Biochemist: The target is a thioredoxin domain-containing protein from Flavobacteriaceae: MIKKMIKKIGVIFAVSLALLSCSSQSPTEFSKEALADVFVAINTKEEVPFKDILAKNKGKKILIDVWASWCTDCLENLPAVKKAQEENPEMVFLYLSLDRKLEDWHSSVERLNIKGQHYFMQSGWEGSFAKFLGLSWIPRYLLIDEQGKIVVFNQTKVSAILMAKNVKK

The starting minibinder is: QSIGDYFEAYQYYKRKLRNGEFDFDEEFEDFVDTLLELMEYFKEQGDTENFEKVFNDLIKVIKLYLEYLENQ

The predicted pose of the binder on its target:
Amino acid sequence: MIKKMIKKIGVIFAVSLALLSCSSQSPTEFSKEALADVFVAINTKEEVPFKDILAKNKGKKILIDVWASWCTDCLENLPAVKKAQEENPEMVFLYLSLDRKLEDWHSSVERLNIKGQHYFMQSGWEGSFAKFLGLSWIPRYLLIDEQGKIVVFNQTKVSAILMAKNVKK
Amino acid sequence: QSIGDYFEAYQYYKRKLRNGEFDFDEEFEDFVDTLLELMEYFKEQGDTENFEKVFNDLIKVIKLYLEYLENQ
Repeated sequence: MIKKMIKKIGVIFAVSLALLSCSSQSPTEFSKEALADVFVAINTKEEVPFKDILAKNKGKKILIDVWASWCTDCLENLPAVKKAQEENPEMVFLYLSLDRKLEDWHSSVERLNIKGQHYFMQSGWEGSFAKFLGLSWIPRYLLIDEQGKIVVFNQTKVSAILMAKNVKK
Repeated sequence: QSIGDYFEAYQYYKRKLRNGEFDFDEEFEDFVDTLLELMEYFKEQGDTENFEKVFNDLIKVIKLYLEYLENQ
């Protein structure tokens, strides 16, 4: 049984690696479906499409942190994100939460004292925004430039995003 | 169940292991099932990096379980 599973995994990996080696470049623009996906703002509790969150922040670089209060890996990385936020006051830090309940999310942001902009991912893992990201693991970081273009599409470490060339450009 | 449900369970069990709160008698089977589901998902997606992370944790929890059984 285990040997048959290992053989299947090996074949699938070989085929998958070949497909990935022929694969595309990371997107530089959000899809129309991702832009239309609905979030909930932490203070007003109003529903906001992602396109409006981007438009609000035009002219500033945006670090997106997709996280949740139940996510052990997210909480372990939070001190590094907070340090980066303190070191980059001109950037927008945009925290998008996959918590299941608004109350868990809101109380956790307060308890953890996380500054920045906070939105709840109302559509969750199956929504258009998460599907555009190919989201399968959090924390997930993206870097968005002053024009709303994606500069870094997929990163798991905040320090890698904030290398001088990404931030200064 | 969705991939998000399995990922949440994975994070939950990791926290319990870290804090010494993991119940090897009641939770081991569910944790292994969770890890296997995530491995299958990442295999189908061709995500070797996350497959390896989950696989390493599967090996780790099996070793911890064997140590637990020896100390009974």

Structural biologist: All structures and binding effects here are computed predictions, not laboratory measurements.

Biochemist: The first trial mutates the binder with K43W+K53R. K43 has no steady partner, while K53 rests against target W137. What happens?

Structural biologist: The modelled interface improves, and both mutations stay. W43 meets target I12 and V15, while R53 keeps W137 and hydrogen-bonds to target T156. The binder shifts, pairing its E37 and E40 with target K4 and K8. Added nonpolar and polar contacts probably help, though either mutation could be responsible.

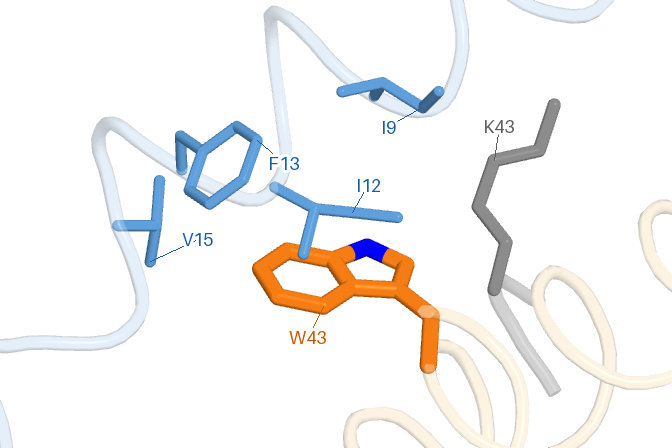
K43W near target I12 and V15, with the old side chain gray, the new one orange and target residues blue. Only one of the repeated predictions is pictured each time, with dashes for its possible hydrogen bonds; the description keeps to bonds found in a majority of the models.

Biochemist: What about F7I+N50W? F7 nestles among target W70, W125, W137 and I138, and N50 also touches W137.

Structural biologist: Predicted binding is sharply reduced, with no reliable placement of the binder. Isoleucine may fill that aromatic pocket poorly, but N50W could also contribute.

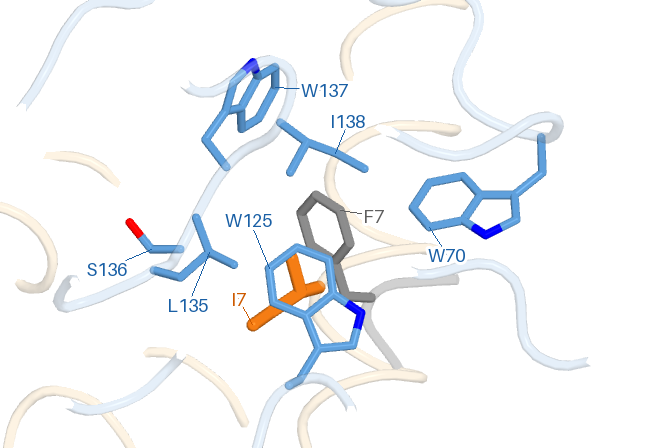
F7I among target W70, W125, W137 and I138.

Biochemist: And F7Q+R53M, changing that pocket residue and the arginine touching target W137 and T156?

Structural biologist: This is expected to be a far weaker binder, and its position is uncertain. Glutamine probably suits the greasy pocket badly, and methionine cannot reproduce arginine's hydrogen bond.

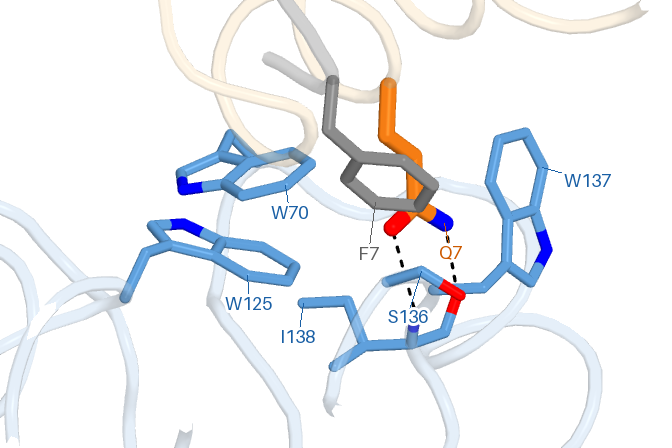
F7Q beside target W70, W125 and W137.

Biochemist: G4A+F7H alters the pocket residue and a glycine that grazes target W125. How does it fare?

Structural biologist: The modelled interface deteriorates greatly. A4 meets W125, and H7 keeps the pocket contacts, adding a hydrogen bond to the backbone of target I138. However, binder R53 loses its hold on W137 and its bond to T156. Histidine's new bond may not repay burying a more polar ring.

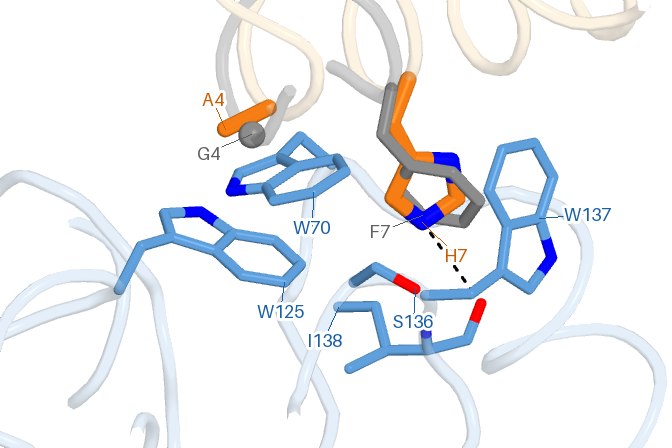
G4A+F7H with target W70, W125, W137 and I138.

Biochemist: What does Q11Y+E29M do? Q11 lies against target W70, C71 and D73, hydrogen-bonding to the T72 and D73 backbone and the D73 side chain. E29 touches target M1.

Structural biologist: The modelled interaction gets much weaker. No dependable complex emerges, plausibly because bulky tyrosine cannot recreate glutamine's hydrogen-bond network.

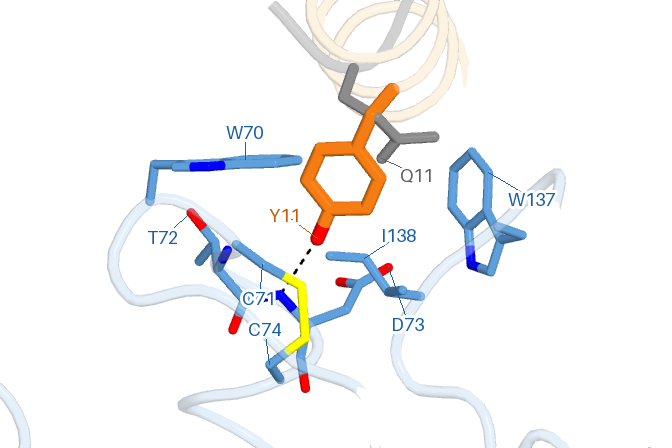
Q11Y beside target W70, C71, T72 and D73.

Biochemist: How about F7N+E40L? F7 occupies the tryptophan pocket, and E40 forms a salt bridge with target K8.

Structural biologist: It is predicted to bind far more weakly. N7 hydrogen-bonds to the backbone of target S136 but loses I138, while L40 only brushes target I12. Binder D33 takes over the K8 pairing, so an underfilled, more polar pocket may be the larger cost.

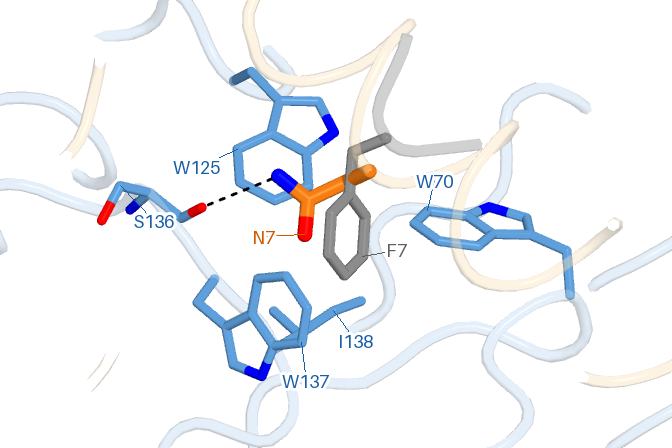
F7N near target W70, S136, W137 and I138.

Biochemist: In R18E+F51D, the arginine pairs with target E76 and the phenylalanine touches target I12. What follows their replacement?

Structural biologist: Predicted binding is greatly reduced. E18 sits near the likewise negative E76, and D51 has no steady partner. Repulsion and lost hydrophobic contact probably both matter.

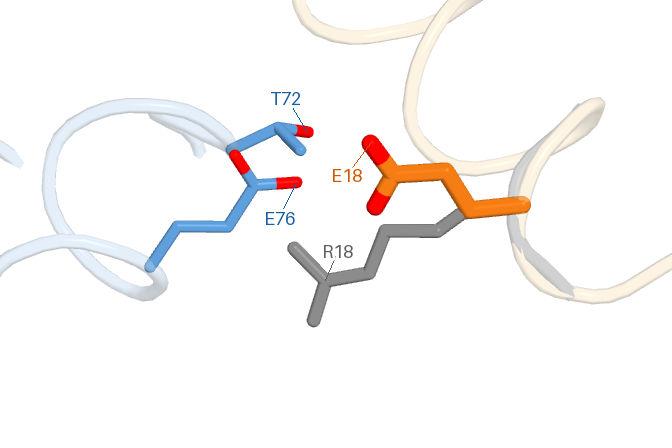
R18E near target T72 and E76, with the old binder overlaid on the new pose.

Biochemist: What about G4Y+W43Q? G4 skims target W125, while W43 lies against target I12 and V15.

Structural biologist: The modelled interaction gets stronger, making this the best design so far. Y4 reaches target W125 and E126, and Q43 touches I12 and hydrogen-bonds to its backbone. Tyrosine may cover surface that glycine leaves bare, although the two mutations' contributions cannot be separated.

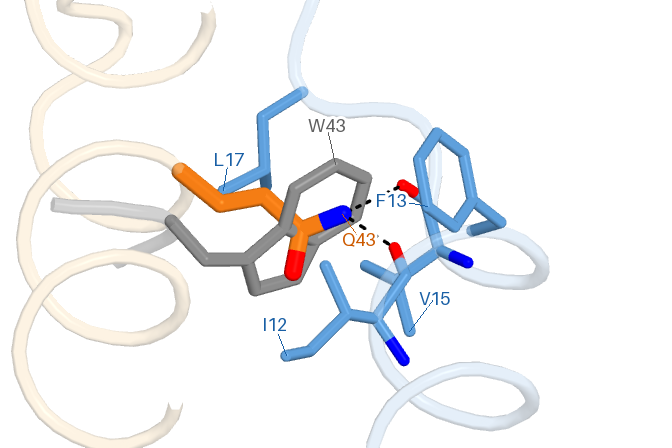
W43Q beside target I12, F13 and V15.

Biochemist: From there, Q11E+Q43L replaces the glutamines bonded to target T72 and D73, and to target I12, respectively. The result?

Structural biologist: A much weaker binder is expected, with no trustworthy arrangement. Glutamate lacks glutamine's hydrogen-bond donor and may repel D73, while leucine's side chain cannot bond to the I12 backbone.

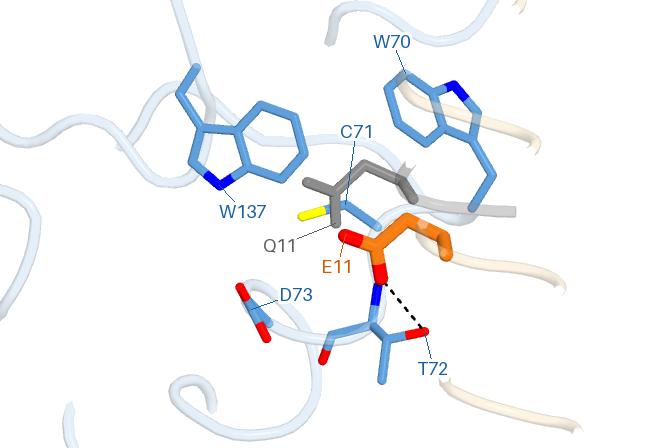
Q11E near target W70, T72 and D73.

Biochemist: And R18E+Q43K? R18 now touches target T72 as well as E76, and Q43 holds target I12.

Structural biologist: The modelled interface deteriorates severely. E18 again faces E76, and K43 finds no lasting contact. Both trials with this charge reversal suggest repulsion, though neither isolates it.

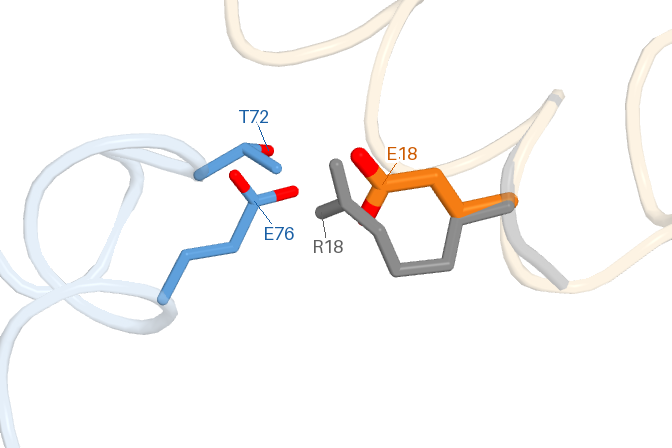
R18E beside target T72 and E76.

Biochemist: What comes of E8W+E29F? E8 touches target W70 and pairs with target R100, while E29 contacts target M1.

Structural biologist: Predicted binding is reduced. W8 keeps W70 but forfeits the salt bridge, and F29 has no steady partner. Binder Y4 gains hydrogen bonds to target W70 and L98, apparently too little compensation.

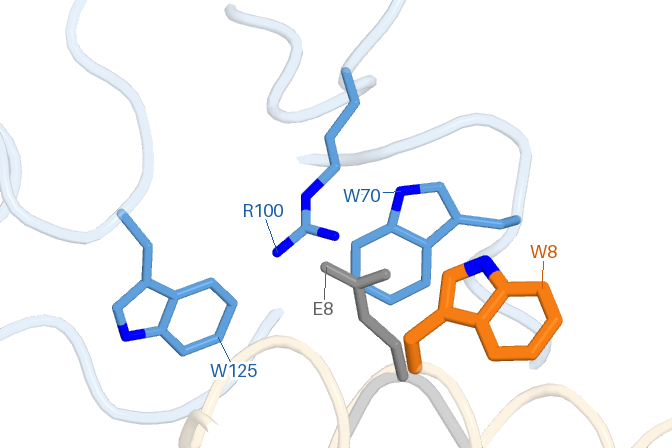
E8W with target W70, R100 and W125.

Biochemist: How does Q11S+R18K fare? Q11 bonds to target T72 and D73, and R18 pairs with target E76.

Structural biologist: The design is predicted to bind much more weakly and cannot be placed reliably. Lysine preserves the charge, so serine's short reach is a plausible cause, though arginine's shape may matter too.

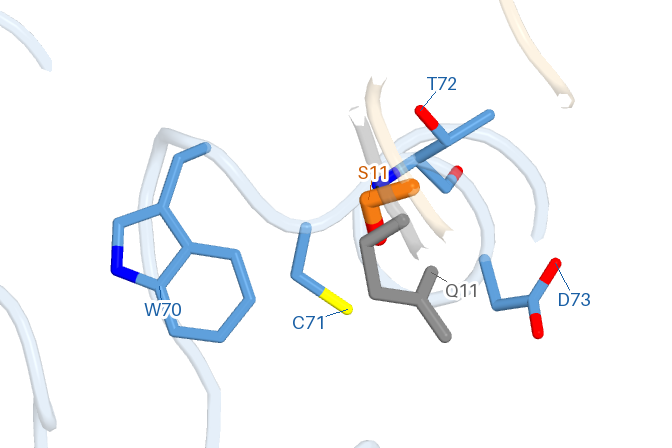
Q11S beside target W70, C71, T72 and D73.

Biochemist: What about F7I+E40D, at the pocket phenylalanine and the glutamate paired with target K8?

Structural biologist: The modelled interaction becomes far weaker. D40 preserves the salt bridge, while I7 touches the tryptophans but loses target I138. That suggests branched isoleucine cannot stand in for the flat ring, although contacts elsewhere also disappear.

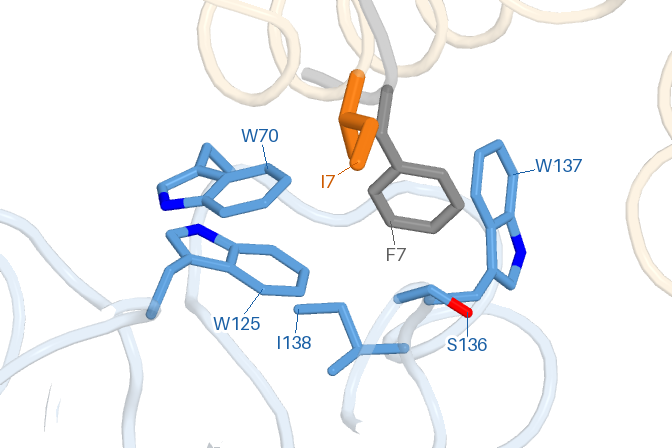
F7I amid target W70, W125, W137 and I138.

Biochemist: And R15M+N50F? R15 lies against target T72, and N50 against target W137.

Structural biologist: Predicted binding is improved, and both mutations are carried forward. M15 keeps T72 and adds a backbone hydrogen bond to it, F50 spans target W137 and T156, and binder E8 gains a hydrogen bond to target W125. Better nonpolar coverage around W137 may contribute, but neither mutation is tested alone.

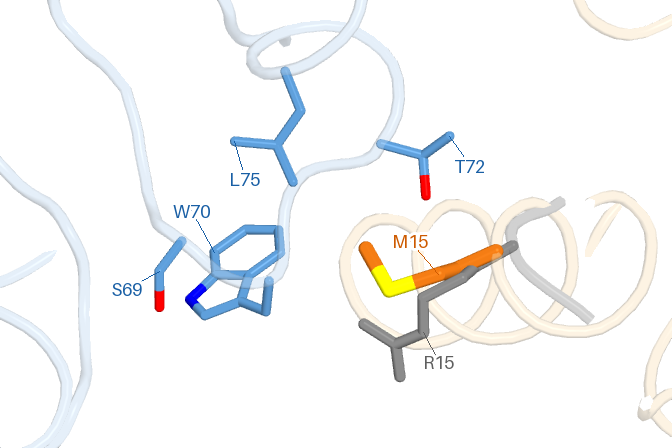
R15M near target W70, T72 and L75.

Biochemist: What happens with Q11Y+F50R? Q11 bonds to target T72 and D73, and F50 covers target W137 and T156.

Structural biologist: This is expected to be a much weaker binder, with no credible placement. Tyrosine probably disrupts the hydrogen bonds, and arginine may cover W137 less well.

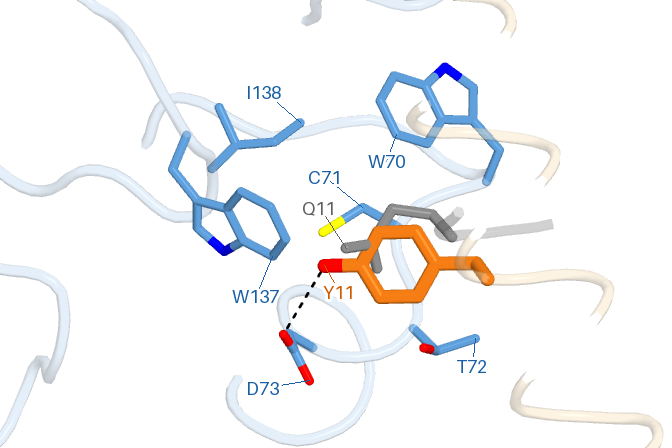
Q11Y with target W70, T72, D73 and W137.

Biochemist: Which design is best overall?

Structural biologist: The one carrying G4Y+R15M+K43Q+N50F+K53R, predicted to bind far more tightly than the start: QSIYDYFEAYQYYKMKLRNGEFDFDEEFEDFVDTLLELMEYFQEQGDTEFFERVFNDLIKVIKLYLEYLENQ

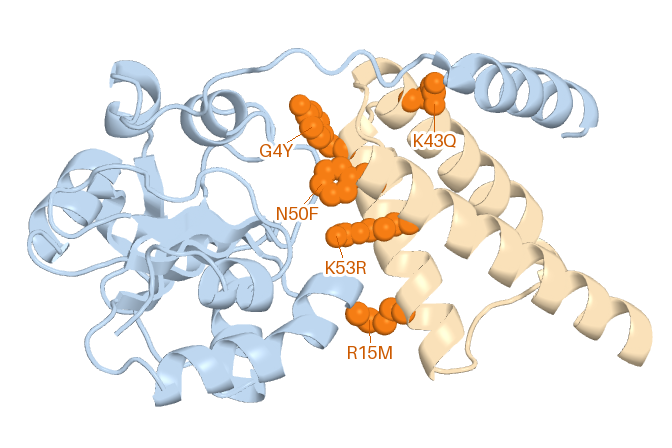
The final complex, with the target pale blue, the binder pale orange and side chains differing from the start as orange spheres.

Biochemist: What does this target want from a binder?

Structural biologist: The predictions favor a first helix that places F7's nonpolar ring among target W70, W125, W137 and I138, and Q11's neutral amide against target T72 and D73. Complementary charges flank these anchors: binder D5 and E8 meet target R100, and binder K14 and R18 meet target D73 and E76.

They also favor aromatic Y4 against target W125, aromatic F50 against target W137, M15 beside target T72, and R53 bonding to target T156. Along the target's N-terminal helix, the binder's acidic E37 and E40 pair with K8, its nonpolar M39 and F51 cover I12, and its Q43 touches V15.

Because the mutations come in pairs, individual preferences remain inferences. The recurring patterns argue against smaller or more polar residues at binder position 7, a changed size or charge at 11, and a negative charge at 18.